Redesigning a nanobody against an N-acetyltransferase domain-containing protein

The target is an N-acetyltransferase domain-containing protein, or one domain of it: MLADGSHDIPPGKVVEVTTYLEMRRPPPARGGAMPEGCTIRHVTDPDPAWYRALFLRVGGADWLWFSRLRLSEAALGAAITDPGVEVYAVECQGRAEGLLELDSRDGESCELAYFGLTPALIGQGVGRALMNFAIERAFSRPITRFHVHTCQLDSPQALGFYRRAGFTPVRQSVEVSDDPRLTGDLPPEAGSHVPIFRP

The starting binder is a nanobody: EVQLQESGGGLVQAGGSLRLSCAASGSISSRSIMGWYRQAPGKQREVVAVINSGGKAFYVDSVKGRFTISRDNAKNTVYLQMNSLKPEDTAVYYCNVINLSRGGTEEWGKGTLVTVSS

Structure prediction before any mutation:
């Protein structure tokens, strides 16, 4: 347990204050269709190189998403082709500009593992349309819980977006990791709003 | 805490076979990926084979057709059947578990030596 007070973080680390949210029943249907020219494609056998490139564009570069990027090609392939994992791309004008990953491997719940859009899609209703799709897809099975987590390194809009979609915060954690910009999982310029503290 | 114990290494002649086992103690998430990696003297550790929770396997090209990874989820155990062994397969073989749930922990065994003589 963390006591009240200041807790120093060693150099070379990043800290995440992670909020966990869940939805136990689908909310009332919301309006909001995908904009013309954008589609959601189920990527049934994703290529690891393609996935890495999209993951970096939707989360790694701006928000320091790194967990998928540090996996070997074989481990990434294993993760994204697991039968309980669904990968979707939002494609607009012939380019993938969004990523949705659902993980139902534990059978009774579904995790919204990754949900991200490139800057090109911000403010066009794509996020709402993709979330509507994700909710419908998650509850197409008899799950008891659809859940997501986000931290302060993510987009500042993320927590409010999830709450508006019907997710409820249920717990928090503090996580400390090696800075992915120092380990080589991300370039040094990633997440420029987050300082690097070198050892 | 997960602890990994490899077994089955040893000395074998080229063309021979070995079966490696790795048992995990403690709780392993159903979302875990299990695998085998190896490190030859003076070289970096490299992936050999990885298997997901559904049993789909991925191999480095140099072992395809010769090695088979499998897992027994009830026993939290991963196996590597190594056939048609070559001197180039000589290395310390490490078991690995990657927990893909939040926190993304990765656990390694202590390794088992495989020596393939000509």
């Amino acid at each position: 347990m963390l006591a009240d007070g200041s807790h120093d973080i060693p150099p070379g680390k990043v800290v995440e204050v992670t909020t966990y949210l869940e939805m136990r029943r689908p909310p009332p249907a919301r309006g909001g269709a995908m904009p013309e020219g954008c589609t959601i494609r189920h990527v049934t056998d994703p290529d690891p190189a393609w996935y890495r490139a999209l993951f970096l564009r939707v989360g790694g570069a701006d928000w320091l998403w790194f967990s998928r990027l540090r996996l070997s090609e074989a481990a990434l392939g294993a993760a994204i082709t697991d039968p309980g994992v669904e990968v979707y791309a939002v494609e607009c004008q012939g380019r993938a500009e969004g990523l949705l990953e659902l993980d139902s491997r534990d059978g009774e719940s579904c995790e919204l593992a990754y949900f991200g859009l490139t800057p090109a899609l911000i403010g066009q209703g794509v996020g709402r349309a993709l979330m509507n799709f994700a909710i419908e897809r998650a509850f197409s099975r008899p799950i008891t819980r659809f859940h997501v987590h986000t931290c302060q390194l993510d987009s500042p809009q993320a927590l409010g977006f999830y709450r508006r979609a019907g997710f409820t915060p249920v717990r928090q954690s503090v996580e400390v990791s090696d800075d992915p910009r120092l380990t080589g999982d991300l370039p040094p310029e990633a997440g420029s709003h987050v300082p690097i503290f070198r050892p | 805490e997960v602890q990994l114990q490899e077994s089955g290494g040893g000395l074998v002649q080229a063309g021979g076979s070995l079966r490696l086992s790795c048992a995990a103690s403690g709780s392993i998430s159903s979302r875990s990926i299990m695998g085998w990696y190896r490190q030859a003297p003076g070289k970096q550790r490299e992936v050999v084979a990885v298997i997901n929770s559904g049993g789909k396997a991925f191999y480095v090209d140099s072992v395809k057709g010769r090695f088979t990874i499998s897992r027994d989820n009830a026993k939290n155990t991963v196996y590597l059947q190594m056939n048609s062994l070559k001197p180039e397969d000589t290395a310390v073989y490490y078991c690995n578990v990657i927990n893909l749930s939040r926190g993304g922990t990765e656990e390694w065994g202590k390794g088992t030596l495989v020596t393939v003589s000509s």

Residues are numbered sequentially along each chain, not by an antibody scheme. The site includes a largely helical stretch of the target, S67 to P83, with the small residues A74, A75, G77, A78 and A79. Its charged residues include R68, R70, D103, R105, D106, E111 and E175. All structures and outcomes here are computed predictions of the interface, with no experiment behind them. Each trial is made from, and compared with, the best design so far, called the reference.

Trial 1. The substitutions are N to D at position 52, G to K at 54 and R to Y at 102. In CDR2, N52 hydrogen-bonds to the backbone of target A78 and G54 grazes target D82 and P83; in CDR3, R102 forms salt bridges with target E16 and E175. Introduced into this binder, the set is a large setback for predicted binding. No reliable pose emerges. Lost salt bridges or a new acid near target D82 could be responsible.

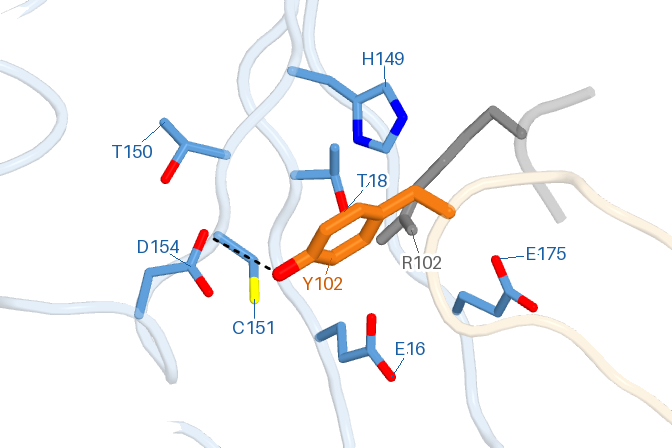
R to Y at position 102 near target E16, H149 and E175, with the old side chain gray, the new one orange and target residues blue. In every panel, a dashed line is a polar contact in that particular model; only those that persist from model to model count as bonds in the text.

Trial 2. The binder receives V to L at position 50, N to K at 52 and L to R at 100. V50 rests on target A74 and A75, N52 on target A78 and D82, and L100 on target A79 and R105. The predicted effect is a probable impairment. The binder sits differently, with L50 against target R105, K52 against target D106, and R100 paired with target E101, D103 and E111 but close to target R68 and R105. The larger side chains may not fit the original arrangement.

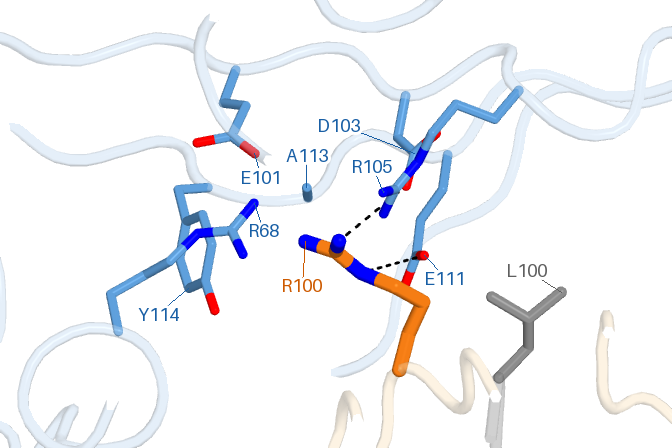
L to R at position 100 near target R68, E101, D103 and E111, with the old binder laid onto the new pose.

Trial 3. F to Q at position 58 replaces a CDR2 ring lying across target A74, G77 and A78. Given this substitution, the binder is predicted to bind worse. Q58 reaches both alanines but not the glycine, and elsewhere binder S53 loses its backbone hydrogen bond to target D82 and binder R102 its salt bridge with target E175. A flat ring probably covers these small residues better than a flexible amide.

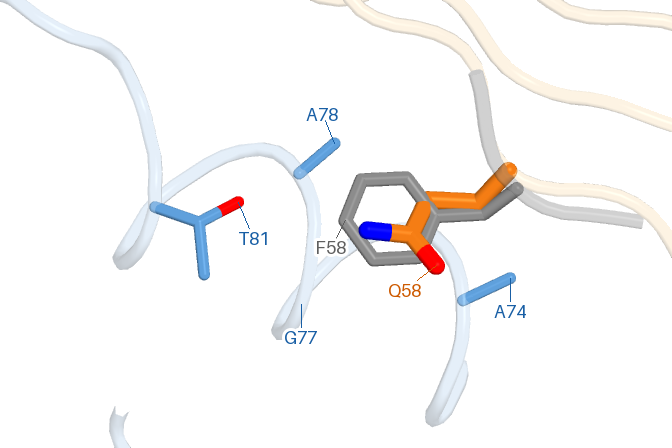
F to Q at position 58 beside target A74, G77, A78 and T81.

Trial 4. This trial combines R to Q at position 31, K to Y at 56 and I to M at 98. R31, in CDR1, pairs with target D103 and E111, K56 pairs with target D45, and I98 touches target L71. Of the two designs, the better predicted binder is the reference, by far. The variant cannot be placed with confidence. Removing both positive charges is a plausible cause, although the methionine may contribute.

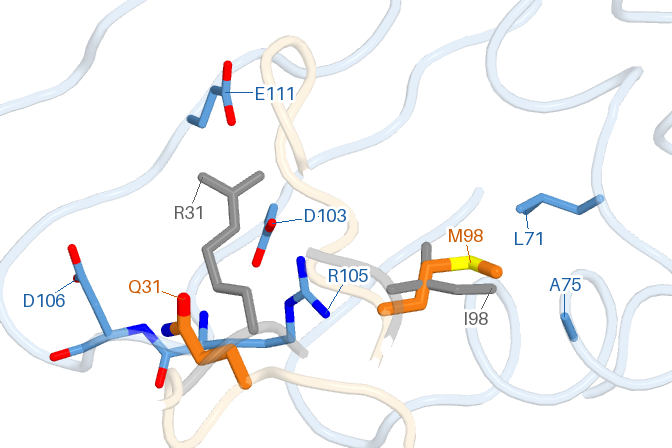
R to Q at position 31 and I to M at 98, with target L71, D103, R105 and E111.

Trial 5. The substitutions are N to V at position 52, G to I at 103 and G to F at 104. N52 bonds to the backbone of target A78, G103 skims target R70 and E175, and the G104 backbone bonds to target R70. When binding is modelled, the result is a large loss relative to the reference. No dependable pose is found. Valine cannot make the side-chain hydrogen bond, and bulky replacements for adjacent glycines may distort CDR3.

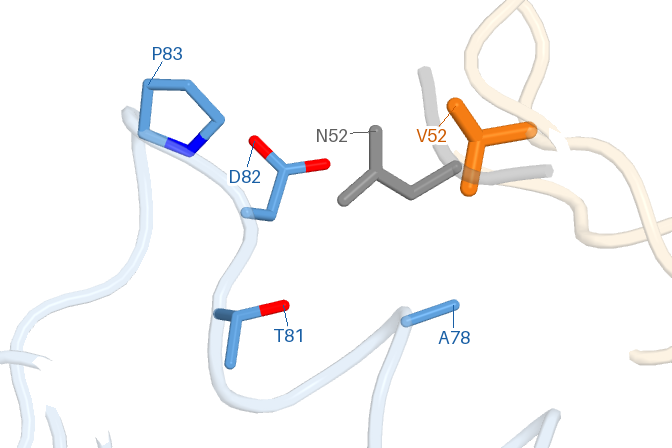
N to V at position 52 beside target A78, T81, D82 and P83.

Trial 6. The binder receives R to T at position 31, S to R at 101 and T to I at 105. R31 pairs with target D103 and E111 but lies near the like charge of target R105; S101 and T105 have no steady contact. In this binder, the set is an improvement for predicted binding, and it becomes the reference. T31 keeps the packing and backbone bond to target R105, R101 forms a salt bridge with target D106, and I105 finds no regular partner. Moving the positive charge from CDR1 to CDR3 may ease repulsion while still engaging an acid.

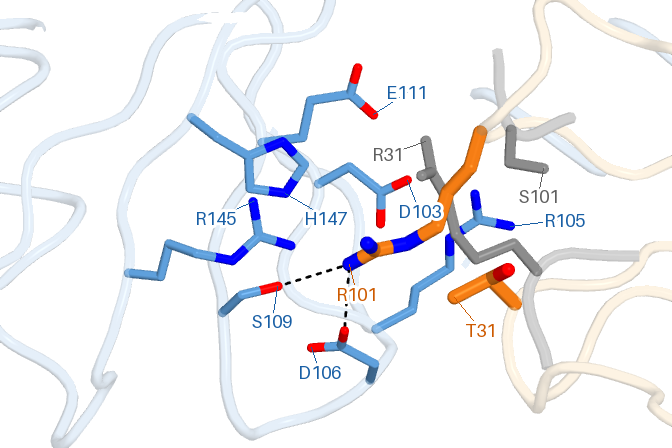
R to T at position 31 and S to R at 101, with target D103, R105, D106 and E111.

Trial 7. Next come S to G at position 53, F to L at 58 and G to Y at 103. S53 hydrogen-bonds to target D82, F58 covers target A74, G77 and A78, and G103 brushes target S67. The prediction is a probable impairment, and a severe one. With no trustworthy pose, the contacts cannot show which substitution is responsible.

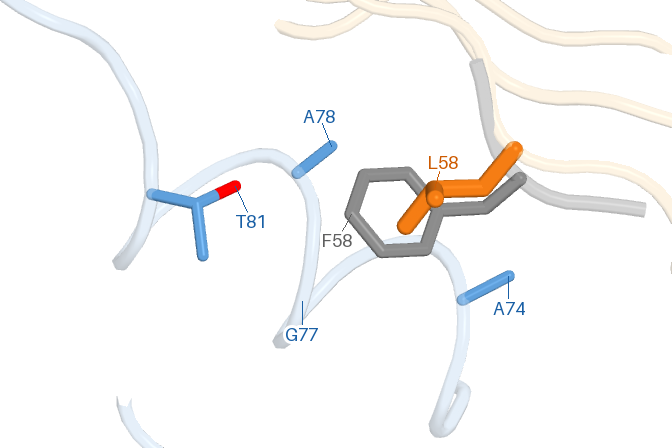
F to L at position 58 beside target A74, G77, A78 and T81.

Trial 8. The substitutions are K to R at position 56 and G to R at 103. In the reference, K56 only just reaches target D45 and T81, and G103 grazes target S67. Given both arginines, the binder is expected to bind better, and both are carried forward. R56 forms a salt bridge with target D45 and leans on target T81, while R103 pairs with target E16 and E175. Binder R101 also gains a hydrogen bond to the backbone of target D103. The long cationic side chains probably reach acids that were poorly engaged.

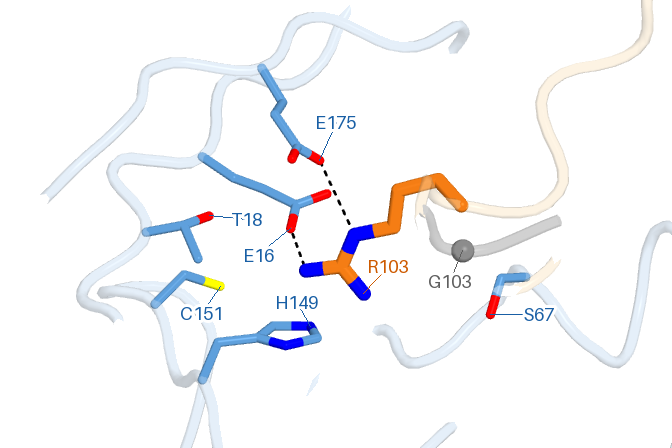
G to R at position 103 near target E16, S67, H149 and E175.

Trial 9. This trial combines S to T at position 30, V to I at 50 and R to H at 102. S30 lightly touches target R105 and D106, V50 rests on target A74, and R102 now has no steady contact. Of the two designs, the reference is much the better predicted binder. The variant has no convincing pose, and the sparse contacts of the old residues do not explain so large a loss.

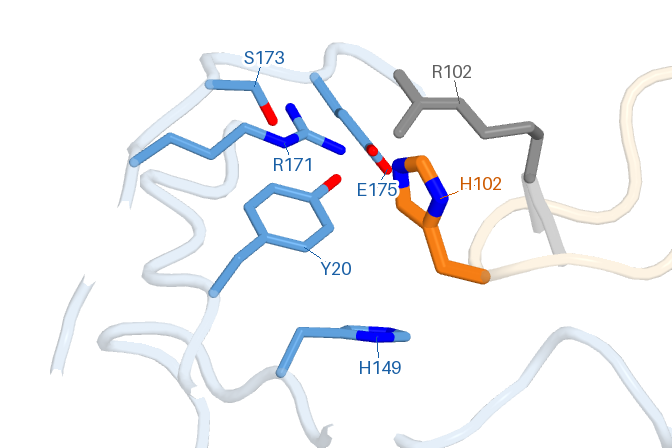
R to H at position 102 near target Y20, H149 and E175, with the variant laid onto the earlier design's pose.

Trial 10. F to N at position 58 is made alone, removing the ring from target A74, G77 and A78. The computed result for binding is a large loss relative to the reference. The binder can no longer be placed reliably. A short polar side chain presumably covers this patch poorly, and the size of the effect suggests that the patch helps anchor the nanobody.

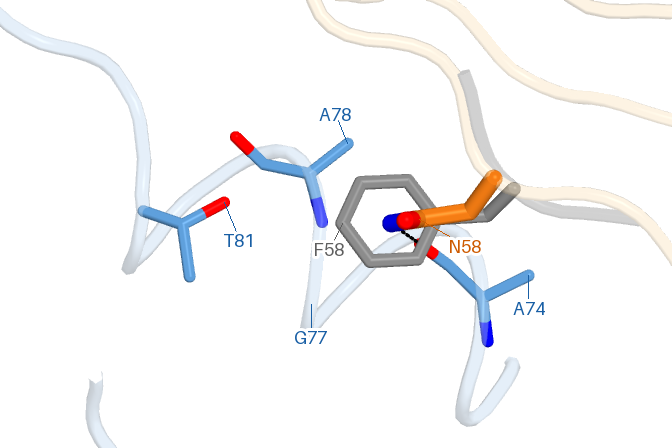
F to N at position 58 beside target A74, G77, A78 and T81.

Trial 11. S to Y at position 32 alters a CDR1 residue with no steady target contact. Introduced into this binder, it is an improvement for predicted binding and joins the reference. Y32 makes no steady contact either, so the contacts do not explain the gain. An effect on loop shape is possible.

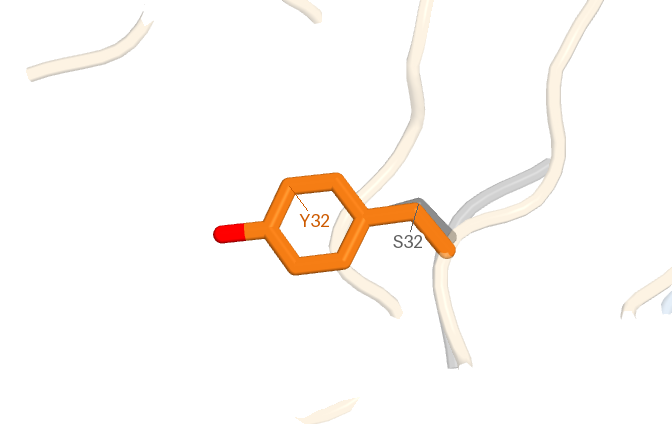
S to Y at position 32, with no target residue close enough to be drawn.

Trial 12. CDR3 receives L to P at position 100, R to S at 103 and G to E at 104. L100 lies against target A79 and R105, R103 pairs with target E16 and E175, and G104 skims target S67 and L71. The predicted effect is a probable improvement, and the variant becomes the reference. P100 still touches target R105 and makes a backbone hydrogen bond to target R68. S103 fits against target S67 and L71 and bonds to target R68 and R70, while E104 forms a salt bridge with that same R70. Binder R102 regains target E175 and adds a backbone bond to target R70. Together these contacts appear to outweigh the losses, which include hydrogen bonds from binder T31 to target R105 and binder Y37 to target S72.

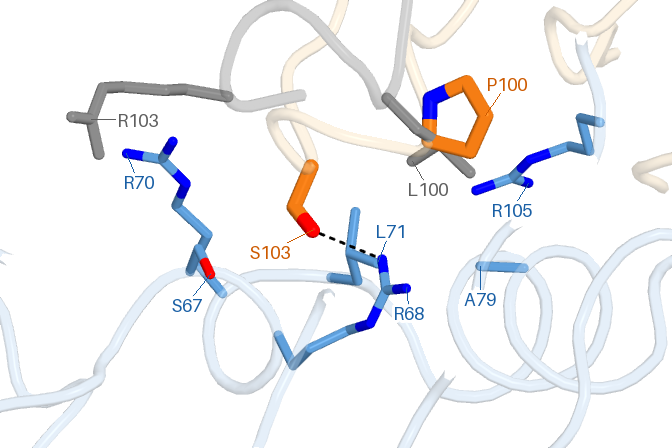
R to S at position 103 and L to P at 100 near target S67, R68, R70 and R105, with the old binder laid onto the new pose.

Trial 13. The substitutions are T to S at position 31, Y to D at 32 and N to D at 99. T31 touches target R105, while Y32 and N99 lack steady contacts. Given this set, the binder is predicted to bind worse. S31 keeps the packing and adds a backbone bond to target R105, but both aspartates merely graze that arginine. Binder F58 loses target T81, binder R101 its salt bridge with target D106, and binder R102 its backbone bond to target R70. Poorly paired acids, or removal of the tyrosine, may unsettle the loops.

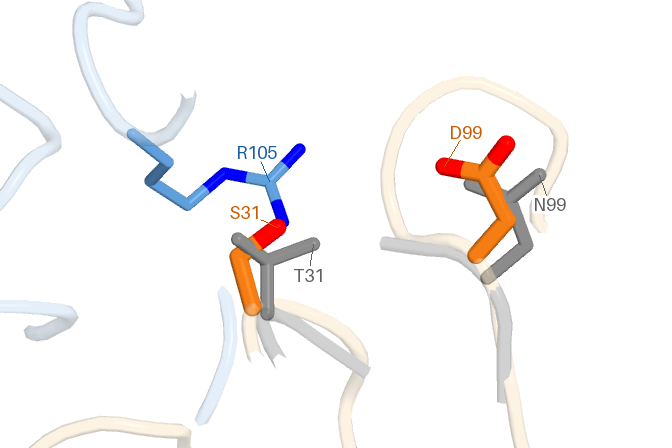
T to S at position 31 and N to D at 99, with target R105.

Trial 14. The binder receives N to D at position 52, F to H at 58 and R to V at 102. N52 hydrogen-bonds to target A78 and T81, F58 spans target A74, G77, A78 and T81, and R102 engages target R70 and E175. Between variant and reference, the better predicted binder is the reference, by a wide margin. No credible pose results. Aspartate cannot donate a side-chain hydrogen bond as asparagine does, histidine is more polar than phenylalanine, and valine cannot form a salt bridge; any of these could matter.

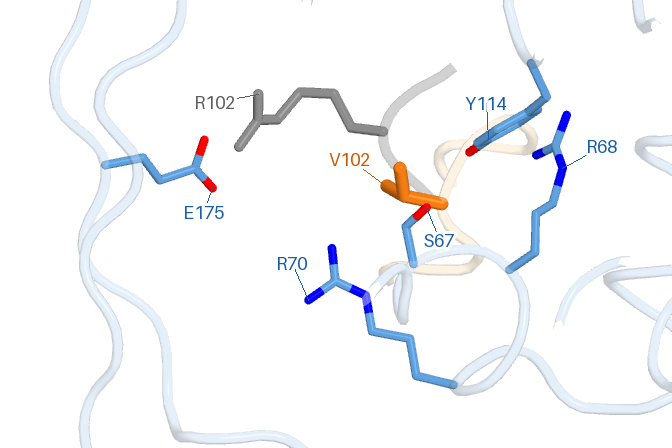
R to V at position 102 near target R68, R70 and E175, with the variant laid onto the earlier design's pose.

Trial 15. F to S at position 58 replaces the ring over target A74, G77, A78 and T81. When binding is modelled, the result is a loss relative to the reference. S58 touches only target A74, so it is probably too small to cover the helix face.

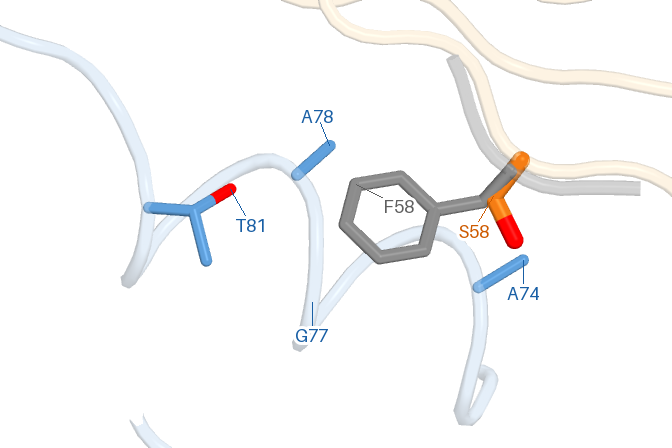
F to S at position 58 beside target A74, G77, A78 and T81.

Trial 16. S to G at position 53 is paired with F to L at 58. S53 hydrogen-bonds to target D82, and F58 covers the same helix face. Introduced into this binder, the pair is about neutral for predicted binding, and the reference stays. G53 scarcely reaches target D82, but L58 keeps target A74, G77 and A78, suggesting that leucine can stand in for the ring. This casts suspicion on G to Y at position 103 in trial 7, although the reference has since changed.

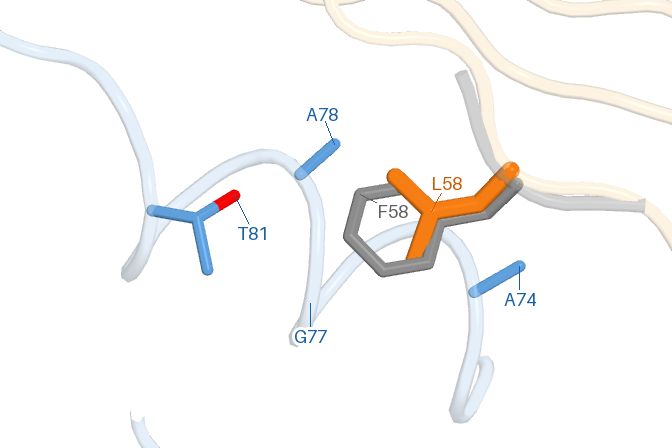
F to L at position 58 with target A74, G77, A78 and T81.

Trial 17. F to V at position 58 again alters the residue lying on target A74, G77, A78 and T81. The predicted effect is a probable impairment. V58 retains only the two alanines, and new contacts from binder V47 to target A74 and binder N52 to target D82 apparently fail to compensate. Nonpolar character seems insufficient without reach.

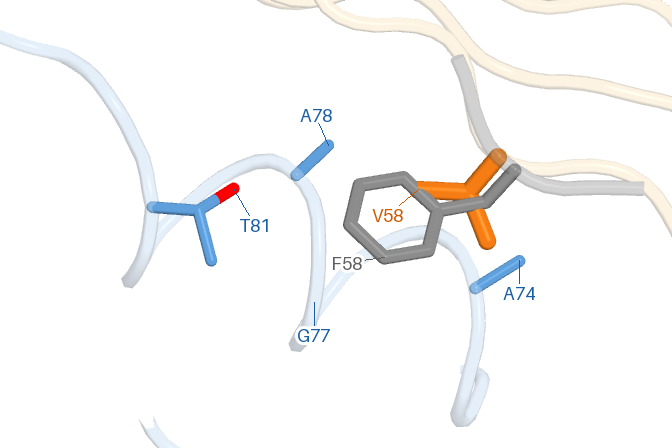
F to V at position 58 beside target A74, G77, A78 and T81.

The best design overall comes from trial 12 and is predicted to bind far better than the start: EVQLQESGGGLVQAGGSLRLSCAASGSISSTYIMGWYRQAPGKQREVVAVINSGGRAFYVDSVKGRFTISRDNAKNTVYLQMNSLKPEDTAVYYCNVINPRRSEIEEWGKGTLVTVSS

It carries R to T at position 31, S to Y at 32, K to R at 56, L to P at 100, S to R at 101, G to S at 103, G to E at 104 and T to I at 105. Its interface is modelled with confidence.

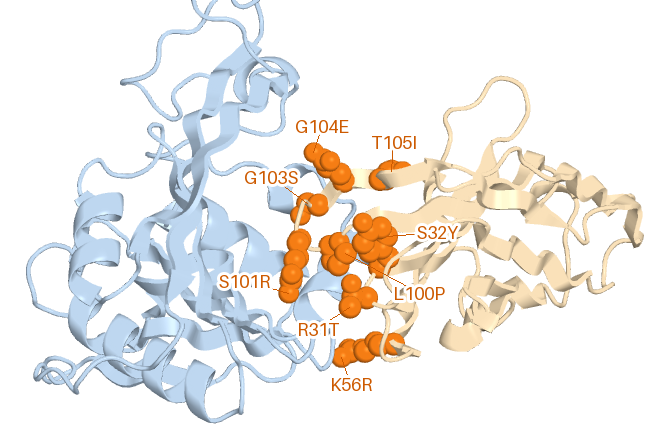
The whole final complex, with the target pale blue, the binder pale orange and side chains that differ from the start as orange spheres.

The predictions favor a binder that covers the target's alanine-rich helix with nonpolar side chains at positions 33, 50 and 58. The evidence is clearest at 58, where phenylalanine is favored, leucine appears tolerated, and glutamine, asparagine, serine and valine each weaken predicted binding. Nearby, the favored design uses N52 to hydrogen-bond to target A78 and T81, and R56 to reach target D45. Every variant replacing N52 fares worse, though always alongside other substitutions, whereas the hydrogen bond from binder S53 seems dispensable.

In CDR3, the predictions favor charges matched to their surroundings: R101 for target D103, D106 and E111, R102 for target E175, and E104 for target R70, with P100 and a small polar S103 beside target R68. In CDR1 they favor an uncharged T31 against target R105, and Y32 for reasons the contacts leave open. Only the tyrosine's benefit is shown in isolation. The changes to avoid, on this computed evidence, are small or polar residues at position 58 and, less certainly, bulky hydrophobic or aromatic residues at 103 and 104, acids without a close partner, and salt bridges removed without replacement.